Side chain by side chain: a nanobody against a Euzebyales monooxygenase

The target was an antibiotic biosynthesis monooxygenase from Euzebyales, or possibly one domain of it. The site spanned part of a helix, the loop after it and the edges of nearby strands.

The target sequence: MAFGRIVFYPGGTEAQYQAVIDEIGPAFSDVPERIFHTAGASDGGWLMVIIWTSKEAFQRWAQEHIVPAHQRAGERGWQSQPETTDFETLHVLT

The starting nanobody: QVQLAESGGGLVQAGGSLRLSCAASGRTSSIGRMGWFRQAPGKERDFVAGIYWWNNIAYYADSVKGRFTITRDNYKNTLYLQMDSLKPEDTAVYYCKGIVSRRRSGELDDVWGQGTLVTVSS

Modelled complex:
Amino acid sequence: MAFGRIVFYPGGTEAQYQAVIDEIGPAFSDVPERIFHTAGASDGGWLMVIIWTSKEAFQRWAQEHIVPAHQRAGERGWQSQPETTDFETLHVLT
Amino acid sequence: QVQLAESGGGLVQAGGSLRLSCAASGRTSSIGRMGWFRQAPGKERDFVAGIYWWNNIAYYADSVKGRFTITRDNYKNTLYLQMDSLKPEDTAVYYCKGIVSRRRSGELDDVWGQGTLVTVSS
């Protein structure tokens, strides 16, 4: 079973998303534990769905790469607390 | 409806320290970001320090890194700015800013305090 998370940033924008991704840099690509990543605008904010081999793998990667990226993005990053929903994946088709 | 009130400004000699406070009241659960800005005479309002309210990740303008520390107190909904090794160029009116979510649409509003004056004498 794999780990899924839905993340929604109220008021989030493509520019904020790109700012965080840019600060993650090359570490964003070629992550063996990432199964799926999609992101886009949704009414009232920015929505992401991620699927990883485990929650622990995601948390480790996030601590190493996402947390410093938020610090470097500073004011350009997310402006609101994200709403998250975790789920256990049963079926992934790409 | 979030209101912000700053305090702690004053006169201090160069090399000294001050601690600013910003008390938040109202719908404080809607706060996503808080920060400090400052406006020196004849200049535009500049970013000083910010904090992601939900995870306490702090970030700083280059001019204050290593001298200023932003923190929060969850119980009091209060933001602090500890200012150490103060310089005359830190003289400004300091403003607390909050970014808050609207309850329905996910739209975001800026909320500002009235400002507190910090004067650093040489």
């Amino acid at each position: 079973m794999a780990f899924g998370r839905i993340v929604f940033y109220p008021g989030g924008t493509e520019a904020q998303y790109q700012a965080v991704i840019d600060e993650i840099g090359p570490a964003f690509s070629d992550v063996p534990e990432r199964i799926f990543h999609t992101a886009g605008a949704s009414d009232g904010g920015w929505l992401m769905v991620i699927i990883w081999t485990s929650k622990e793998a995601f948390q480790r990667w996030a601590q190493e790469h996402i947390v410093p990226a938020h610090q470097r993005a500073g004011e350009r990053g997310w402006q609101s607390q994200p709403e998250t929903t975790d789920f256990e994946t049963l079926h992934v088709l790409t | 409806q979030v209101q912000l009130a700053e305090s702690g400004g004053g006169l201090v000699q160069a090399g000294g320290s001050l601690r600013l406070s910003c008390a938040a009241s109202g719908r404080t659960s809607s706060i996503g970001r808080m920060g400090w800005f400052r406006q020196a005479p004849g200049k535009e309002r500049d970013f000083v320090a910010g904090i992601y309210w939900w995870n306490n990740i702090a970030y700083y303008a280059d001019s204050v890194k290593g001298r200023f520390t932003i923190t929060r107190d969850n119980y009091k909904n209060t933001l602090y700015l500890q200012m150490d090794s103060l310089k005359p160029e830190d003289t400004a009116v300091y403003y607390c800013k909050g970014i808050v979510s609207r309850r329905r649409s996910g739209e975001l509003d800026d909320v500002w305090g009235q400002g507190t004056l910090v004067t650093v004498s040489s």

Residues are numbered sequentially along each chain, without an antibody scheme. All structures and binding changes here were computed predictions, and none was measured.

At the start, the nanobody's CDR2 lay against the target's helix at Val67, His70 and Gln71, while CDR1 and CDR2 shared the stretch from Gly74 to Pro82. CDR3 reached the target's Gly11 and Gln79. Each step was compared with the parent, the best design up to that point.

Upon replacing Arg33 with Ser in CDR1 and Ser105 with Asn in CDR3, the complex was predicted to form less readily. Arg33 had hydrogen bonded to the target's backbone at Gly74 and Trp78 and made a salt bridge with Glu75. Serine only bonded to Gln79, and the binder's Tyr59 lost its bond to Glu75. Position 105 grazed the target's Gly44 either way, so lost reach at 33 seemed the likelier cause.

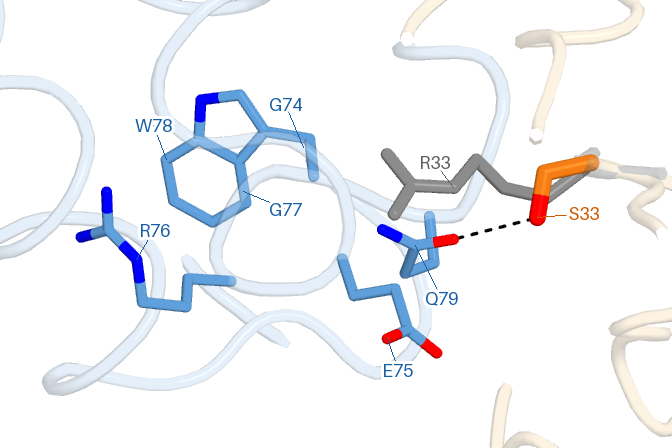
Arg33 to Ser beside the target's Gly74 to Gln79, with the old side chain gray, the new one orange and target residues blue. These views use one predicted model apiece and draw its polar contacts as dashes; the description keeps to bonds found in a majority of the models.

For Tyr52 to Pro in CDR2, the predicted binding outlook was negative. Tyrosine had rested on the target's His70 and hydrogen bonded to the backbone of His70 and Gly74. Proline offers neither an aromatic ring nor a donor, and the variant could not be placed with confidence.

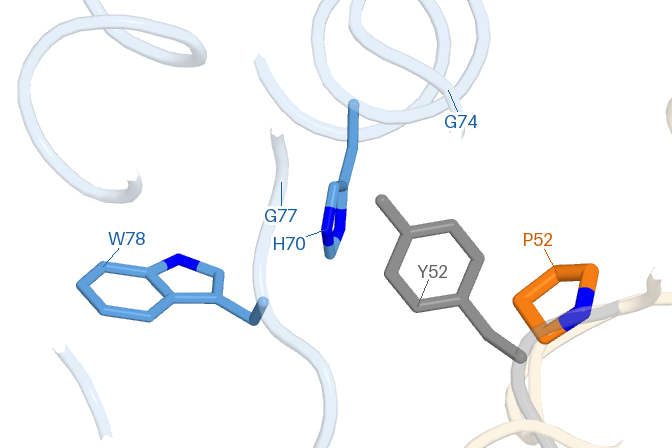
Tyr52 to Pro, with the target's His70, Gly74 and Trp78.

Next came Tyr52 to Phe. Predicted affinity worsened. The ring still lay on the target's His70, but both backbone bonds vanished, and the binder's Trp54 and Ile57 each lost some packing. Since only the hydroxyl was removed, that group probably helped seat CDR2.

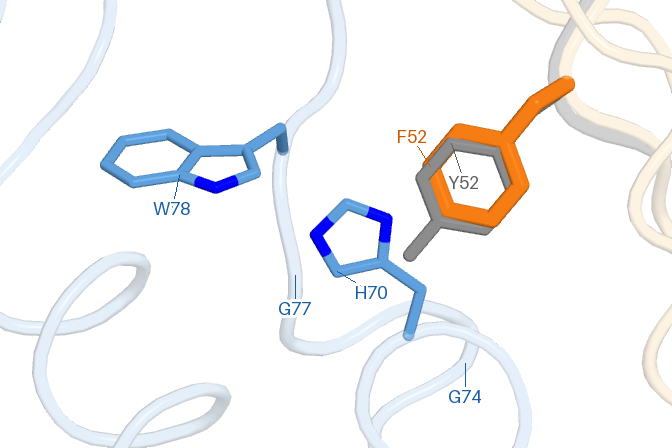
Tyr52 to Phe, with the target's His70, Gly74 and Trp78.

In the model, Tyr59 to Phe in CDR2 with Gly106 to Val in CDR3 appeared neutral for binding. Phe59 kept its packing on the target's Gln71, Gly74 and Glu75 but lost the hydrogen bond to Glu75. The binder's Arg33 salt bridge and Tyr52 backbone bonds went too. Val106 may have compensated by packing on the target's Phe8, Pro10 and Gly44 and bonding backbone to backbone with Gly11. The parent stayed.

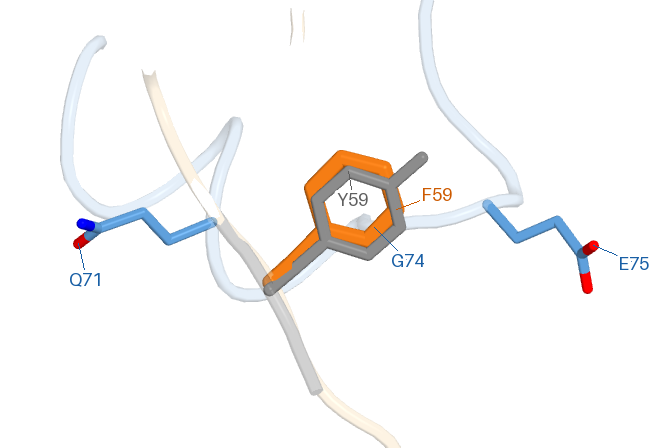
Tyr59 to Phe, with the target's Gln71, Gly74 and Glu75.

With Ile99 to Val and Ser101 to Thr, both in CDR3, the modelled complex formed more readily. Valine drew back from the target's Gln79. Where serine had only brushed Ser80, threonine, with its extra methyl, packed on the target's Pro10. Neither replacement could be credited alone, and both entered the new parent.

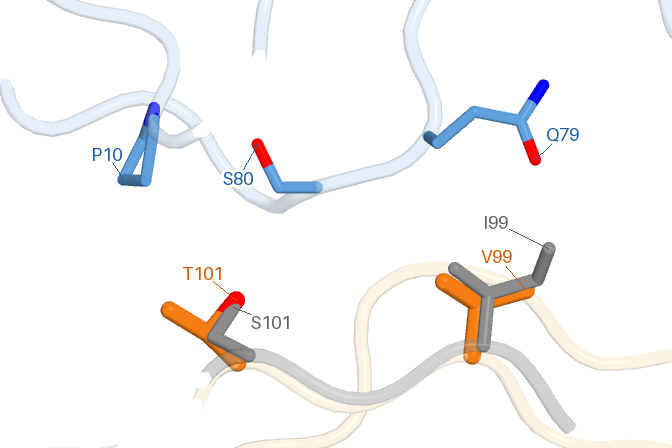
Ser101 to Thr and Ile99 to Val, with the target's Pro10, Gln79 and Ser80.

Ser29 to Asn in CDR1 had a neutral predicted outlook for binding. Neither residue made lasting contact with the target, and the replacement was not kept.

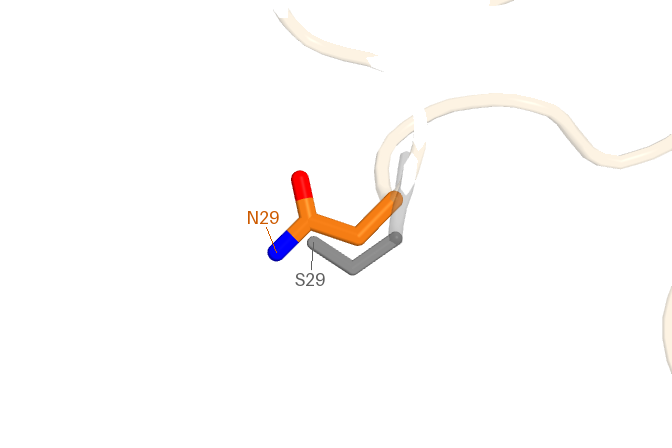
Ser29 to Asn, with no target residue near enough to draw.

The following step took Trp54 to Tyr in CDR2. Computed affinity held steady. The smaller ring gave up the target's Trp78 but still covered Ser80, Gln81 and Pro82, which was apparently enough. The parent kept tryptophan.

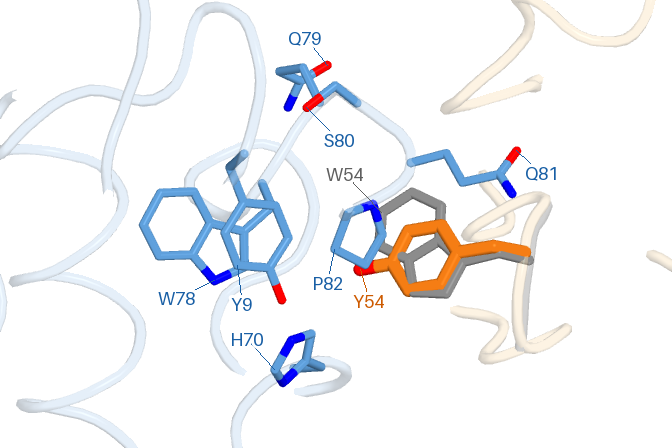
Trp54 to Tyr, with the target's Trp78, Ser80, Gln81 and Pro82.

By the prediction, Arg33 to His with Thr101 to Arg appeared to compromise binding. Histidine reached only the target's Gln79, giving up Glu75 and the backbone of Gly74, Gly77 and Trp78. The binder's Tyr59 again lost its hydrogen bond. Arg101 stayed on the target's Pro10 and added a salt bridge with Glu83, which did not seem to cover those losses.

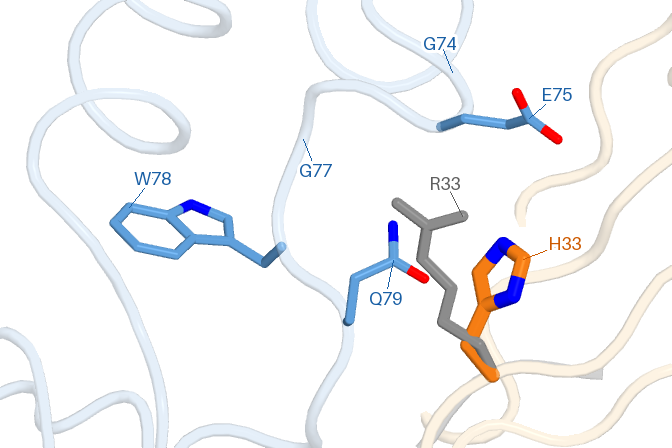
Arg33 to His, with the target's Gly74, Glu75, Gly77, Trp78 and Gln79.

After Gly32 to Lys in CDR1 and Thr101 to Tyr, the complex was expected to form far less readily. Gly32 had skimmed the target's Gln79 to Gln81, and Thr101 had sat on Pro10. Larger side chains may have crowded either spot, but with no reliable placement the cause stayed open.

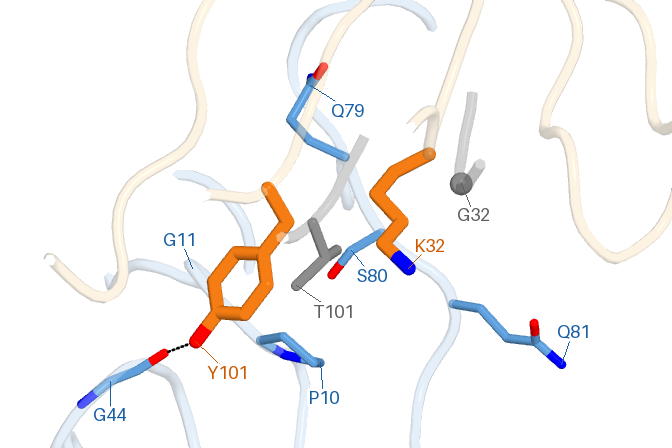
Thr101 to Tyr and Gly32 to Lys, with the target's Pro10 and Gln79 to Gln81.

For Arg33 to Ser with Tyr52 to Glu, the computed binding outlook was strongly negative. The model found no convincing arrangement. Both original side chains had bonded to the target's backbone around Gly74, and glutamate was plausibly a poor partner for those carbonyl oxygens.

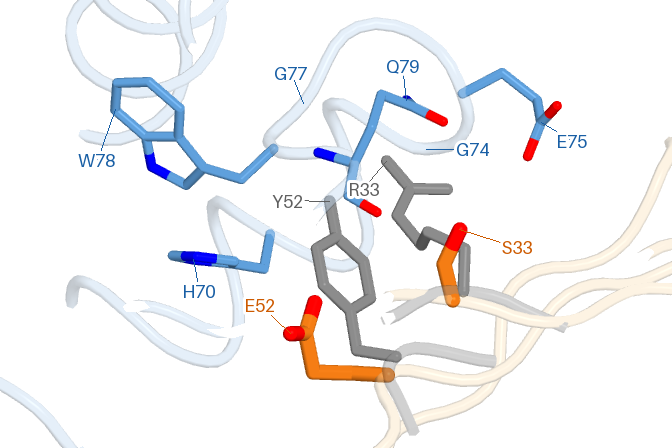
Arg33 to Ser and Tyr52 to Glu, laid onto the parent's pose beside the target's His70, Gly74, Glu75 and Trp78.

Another step paired Gly32 to Asp with Gly106 to Pro. Predicted affinity fell. Both glycines had hardly met the target, whereas Asp32 touched its Ser80 and bonded to the Gln81 backbone, and Pro106 engaged Pro10, Gly11 and Gly44. However, the binder's Arg33 lost its bond to Gly77, and Trp54 left Trp78. The added contacts may have disturbed the existing fit.

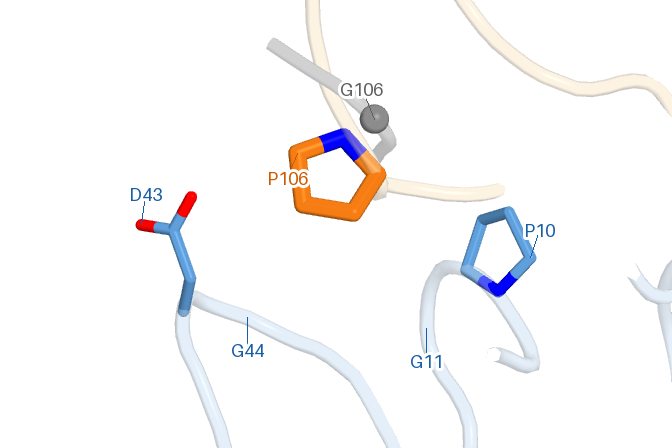
Gly106 to Pro, with the target's Pro10, Gly11 and Gly44.

In the calculation, Ile57 to Asn in CDR2 appeared to weaken binding. Isoleucine had lain across the target's Val67, His70 and Gln71. Asparagine kept the Gln71 contact and hydrogen bonded to it and to the Val67 backbone. Such bonds compete with water, and they probably repaid less than the lost nonpolar packing.

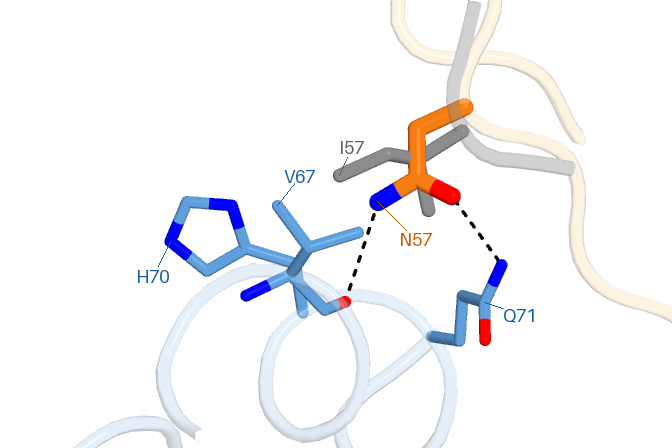
Ile57 to Asn, with the target's Val67, His70 and Gln71.

Upon changing Leu108 to Val in CDR3, the predicted complex formed more readily. Leucine had pressed on the target's Gly11 and Gln79, while valine barely reached Gly11. The binder's Val99 now packed on Gln79 and Thr101 on Ser80, suggesting that less bulk let the loop settle closer. This became the parent.

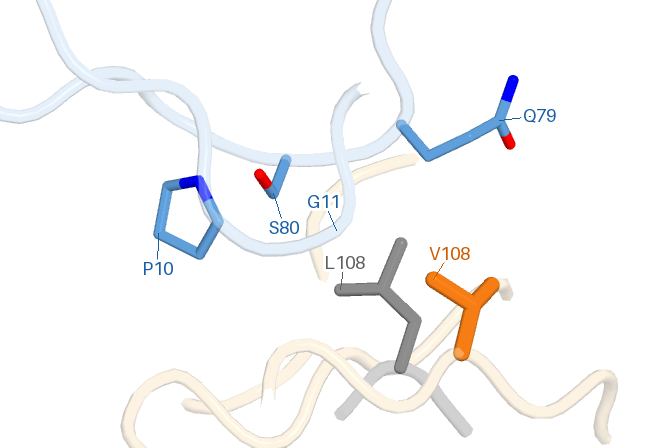
Leu108 to Val, with the target's Gly11, Gln79 and Ser80.

For Arg33 to Lys, the modelled binding outlook was positive. Lysine still bonded to the target's backbone at Gly74 and Trp78 and packed on Gln79, but dropped the Gly77 bond and the Glu75 salt bridge. The backbone of the binder's Ala58 gained a bond to Gln71. A compact charged tip may have suited the loop, though the contacts did not fully explain the gain. Lys33 was carried forward.

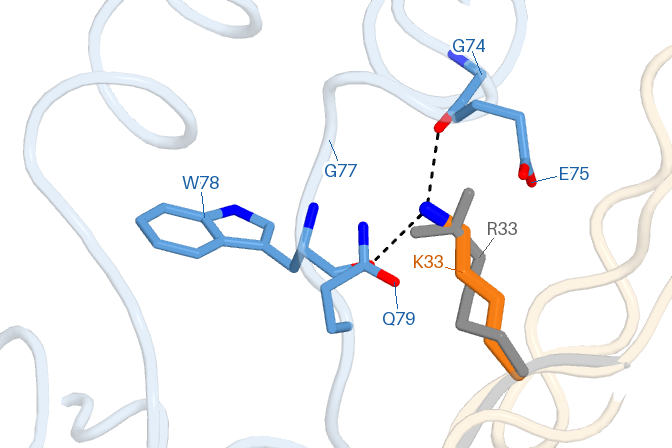
Arg33 to Lys, with the target's Gly74, Glu75, Gly77, Trp78 and Gln79.

Then came Asn56 to Gly in CDR2 and Arg103 to Asn in CDR3. Expected affinity was maintained. Position 56 stayed clear of the target, while Asn103 gave up arginine's packing on the target's Pro10 and salt bridge with Glu83. The binder's Ala58 bond and Thr101 contact with Pro10 also went. Why these losses cost so little was unclear, and the parent stood.

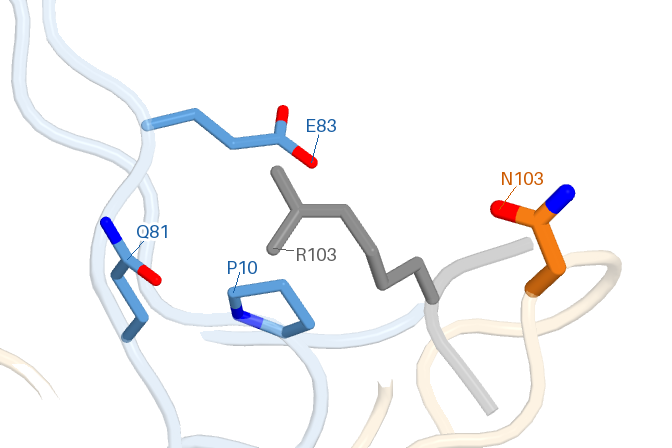
Arg103 to Asn, with the target's Pro10, Gln81 and Glu83.

According to the model, Trp54 to Phe appeared to compromise binding. The ring kept the target's Gln81 and Pro82 and gained His70, but left Ser80 and Trp78, the latter now touched by the binder's Tyr52. Tyrosine had also lost Trp78 without penalty, in an earlier parent, so the missing Ser80 contact or the lack of a polar group was a likelier reason.

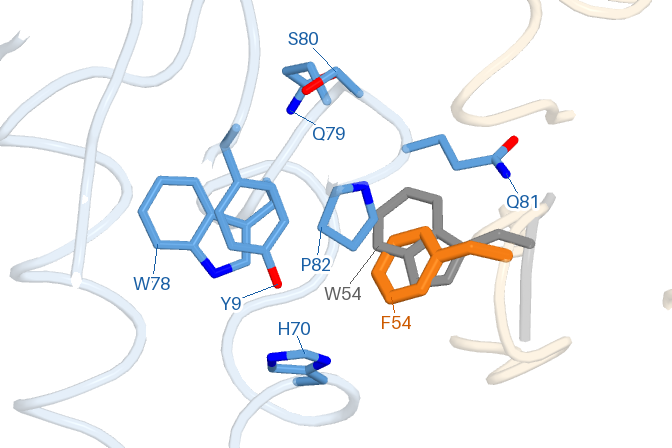
Trp54 to Phe, with the target's His70, Trp78 and Ser80 to Pro82.

The best design carried Arg33 to Lys, Ile99 to Val, Ser101 to Thr and Leu108 to Val. It was predicted to bind far better than the start, with moderate confidence in its interface.

Its sequence: QVQLAESGGGLVQAGGSLRLSCAASGRTSSIGKMGWFRQAPGKERDFVAGIYWWNNIAYYADSVKGRFTITRDNYKNTLYLQMDSLKPEDTAVYYCKGVVTRRRSGEVDDVWGQGTLVTVSS

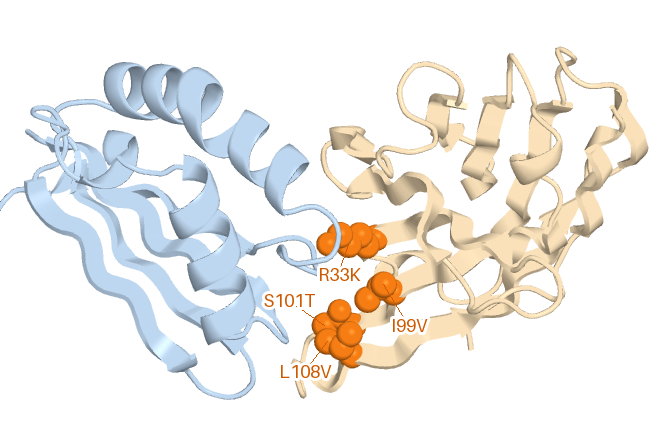
The final complex, with the target pale blue, the binder pale orange and the replaced side chains as orange spheres.

Overall, the predictions favored hydrogen bonds to the target's backbone at His70, Gly74 and Trp78, supplied by the binder's Tyr52 and a long, positive side chain at 33, with lysine ahead of arginine. Around these, they favored nonpolar Ile57 against the helix and tryptophan or tyrosine at 54 over the target's Ser80 to Pro82. The binder's Phe47, Tyr59 and Lys97 met Glu75 in the final model, though none was tested alone. In CDR3, the preference was for compact, branched residues at 99, 101 and 108, near the target's Pro10, Gly11, Gln79 and Ser80.

The predictions argued against phenylalanine at 52 or 54, proline at 52 and asparagine at 57. Variants with a shorter side chain at 33 or a charged one at 32 also fared poorly, though always alongside another replacement. Salt bridges to the target's Glu83 looked optional, and a close fit appeared to matter more than added contacts.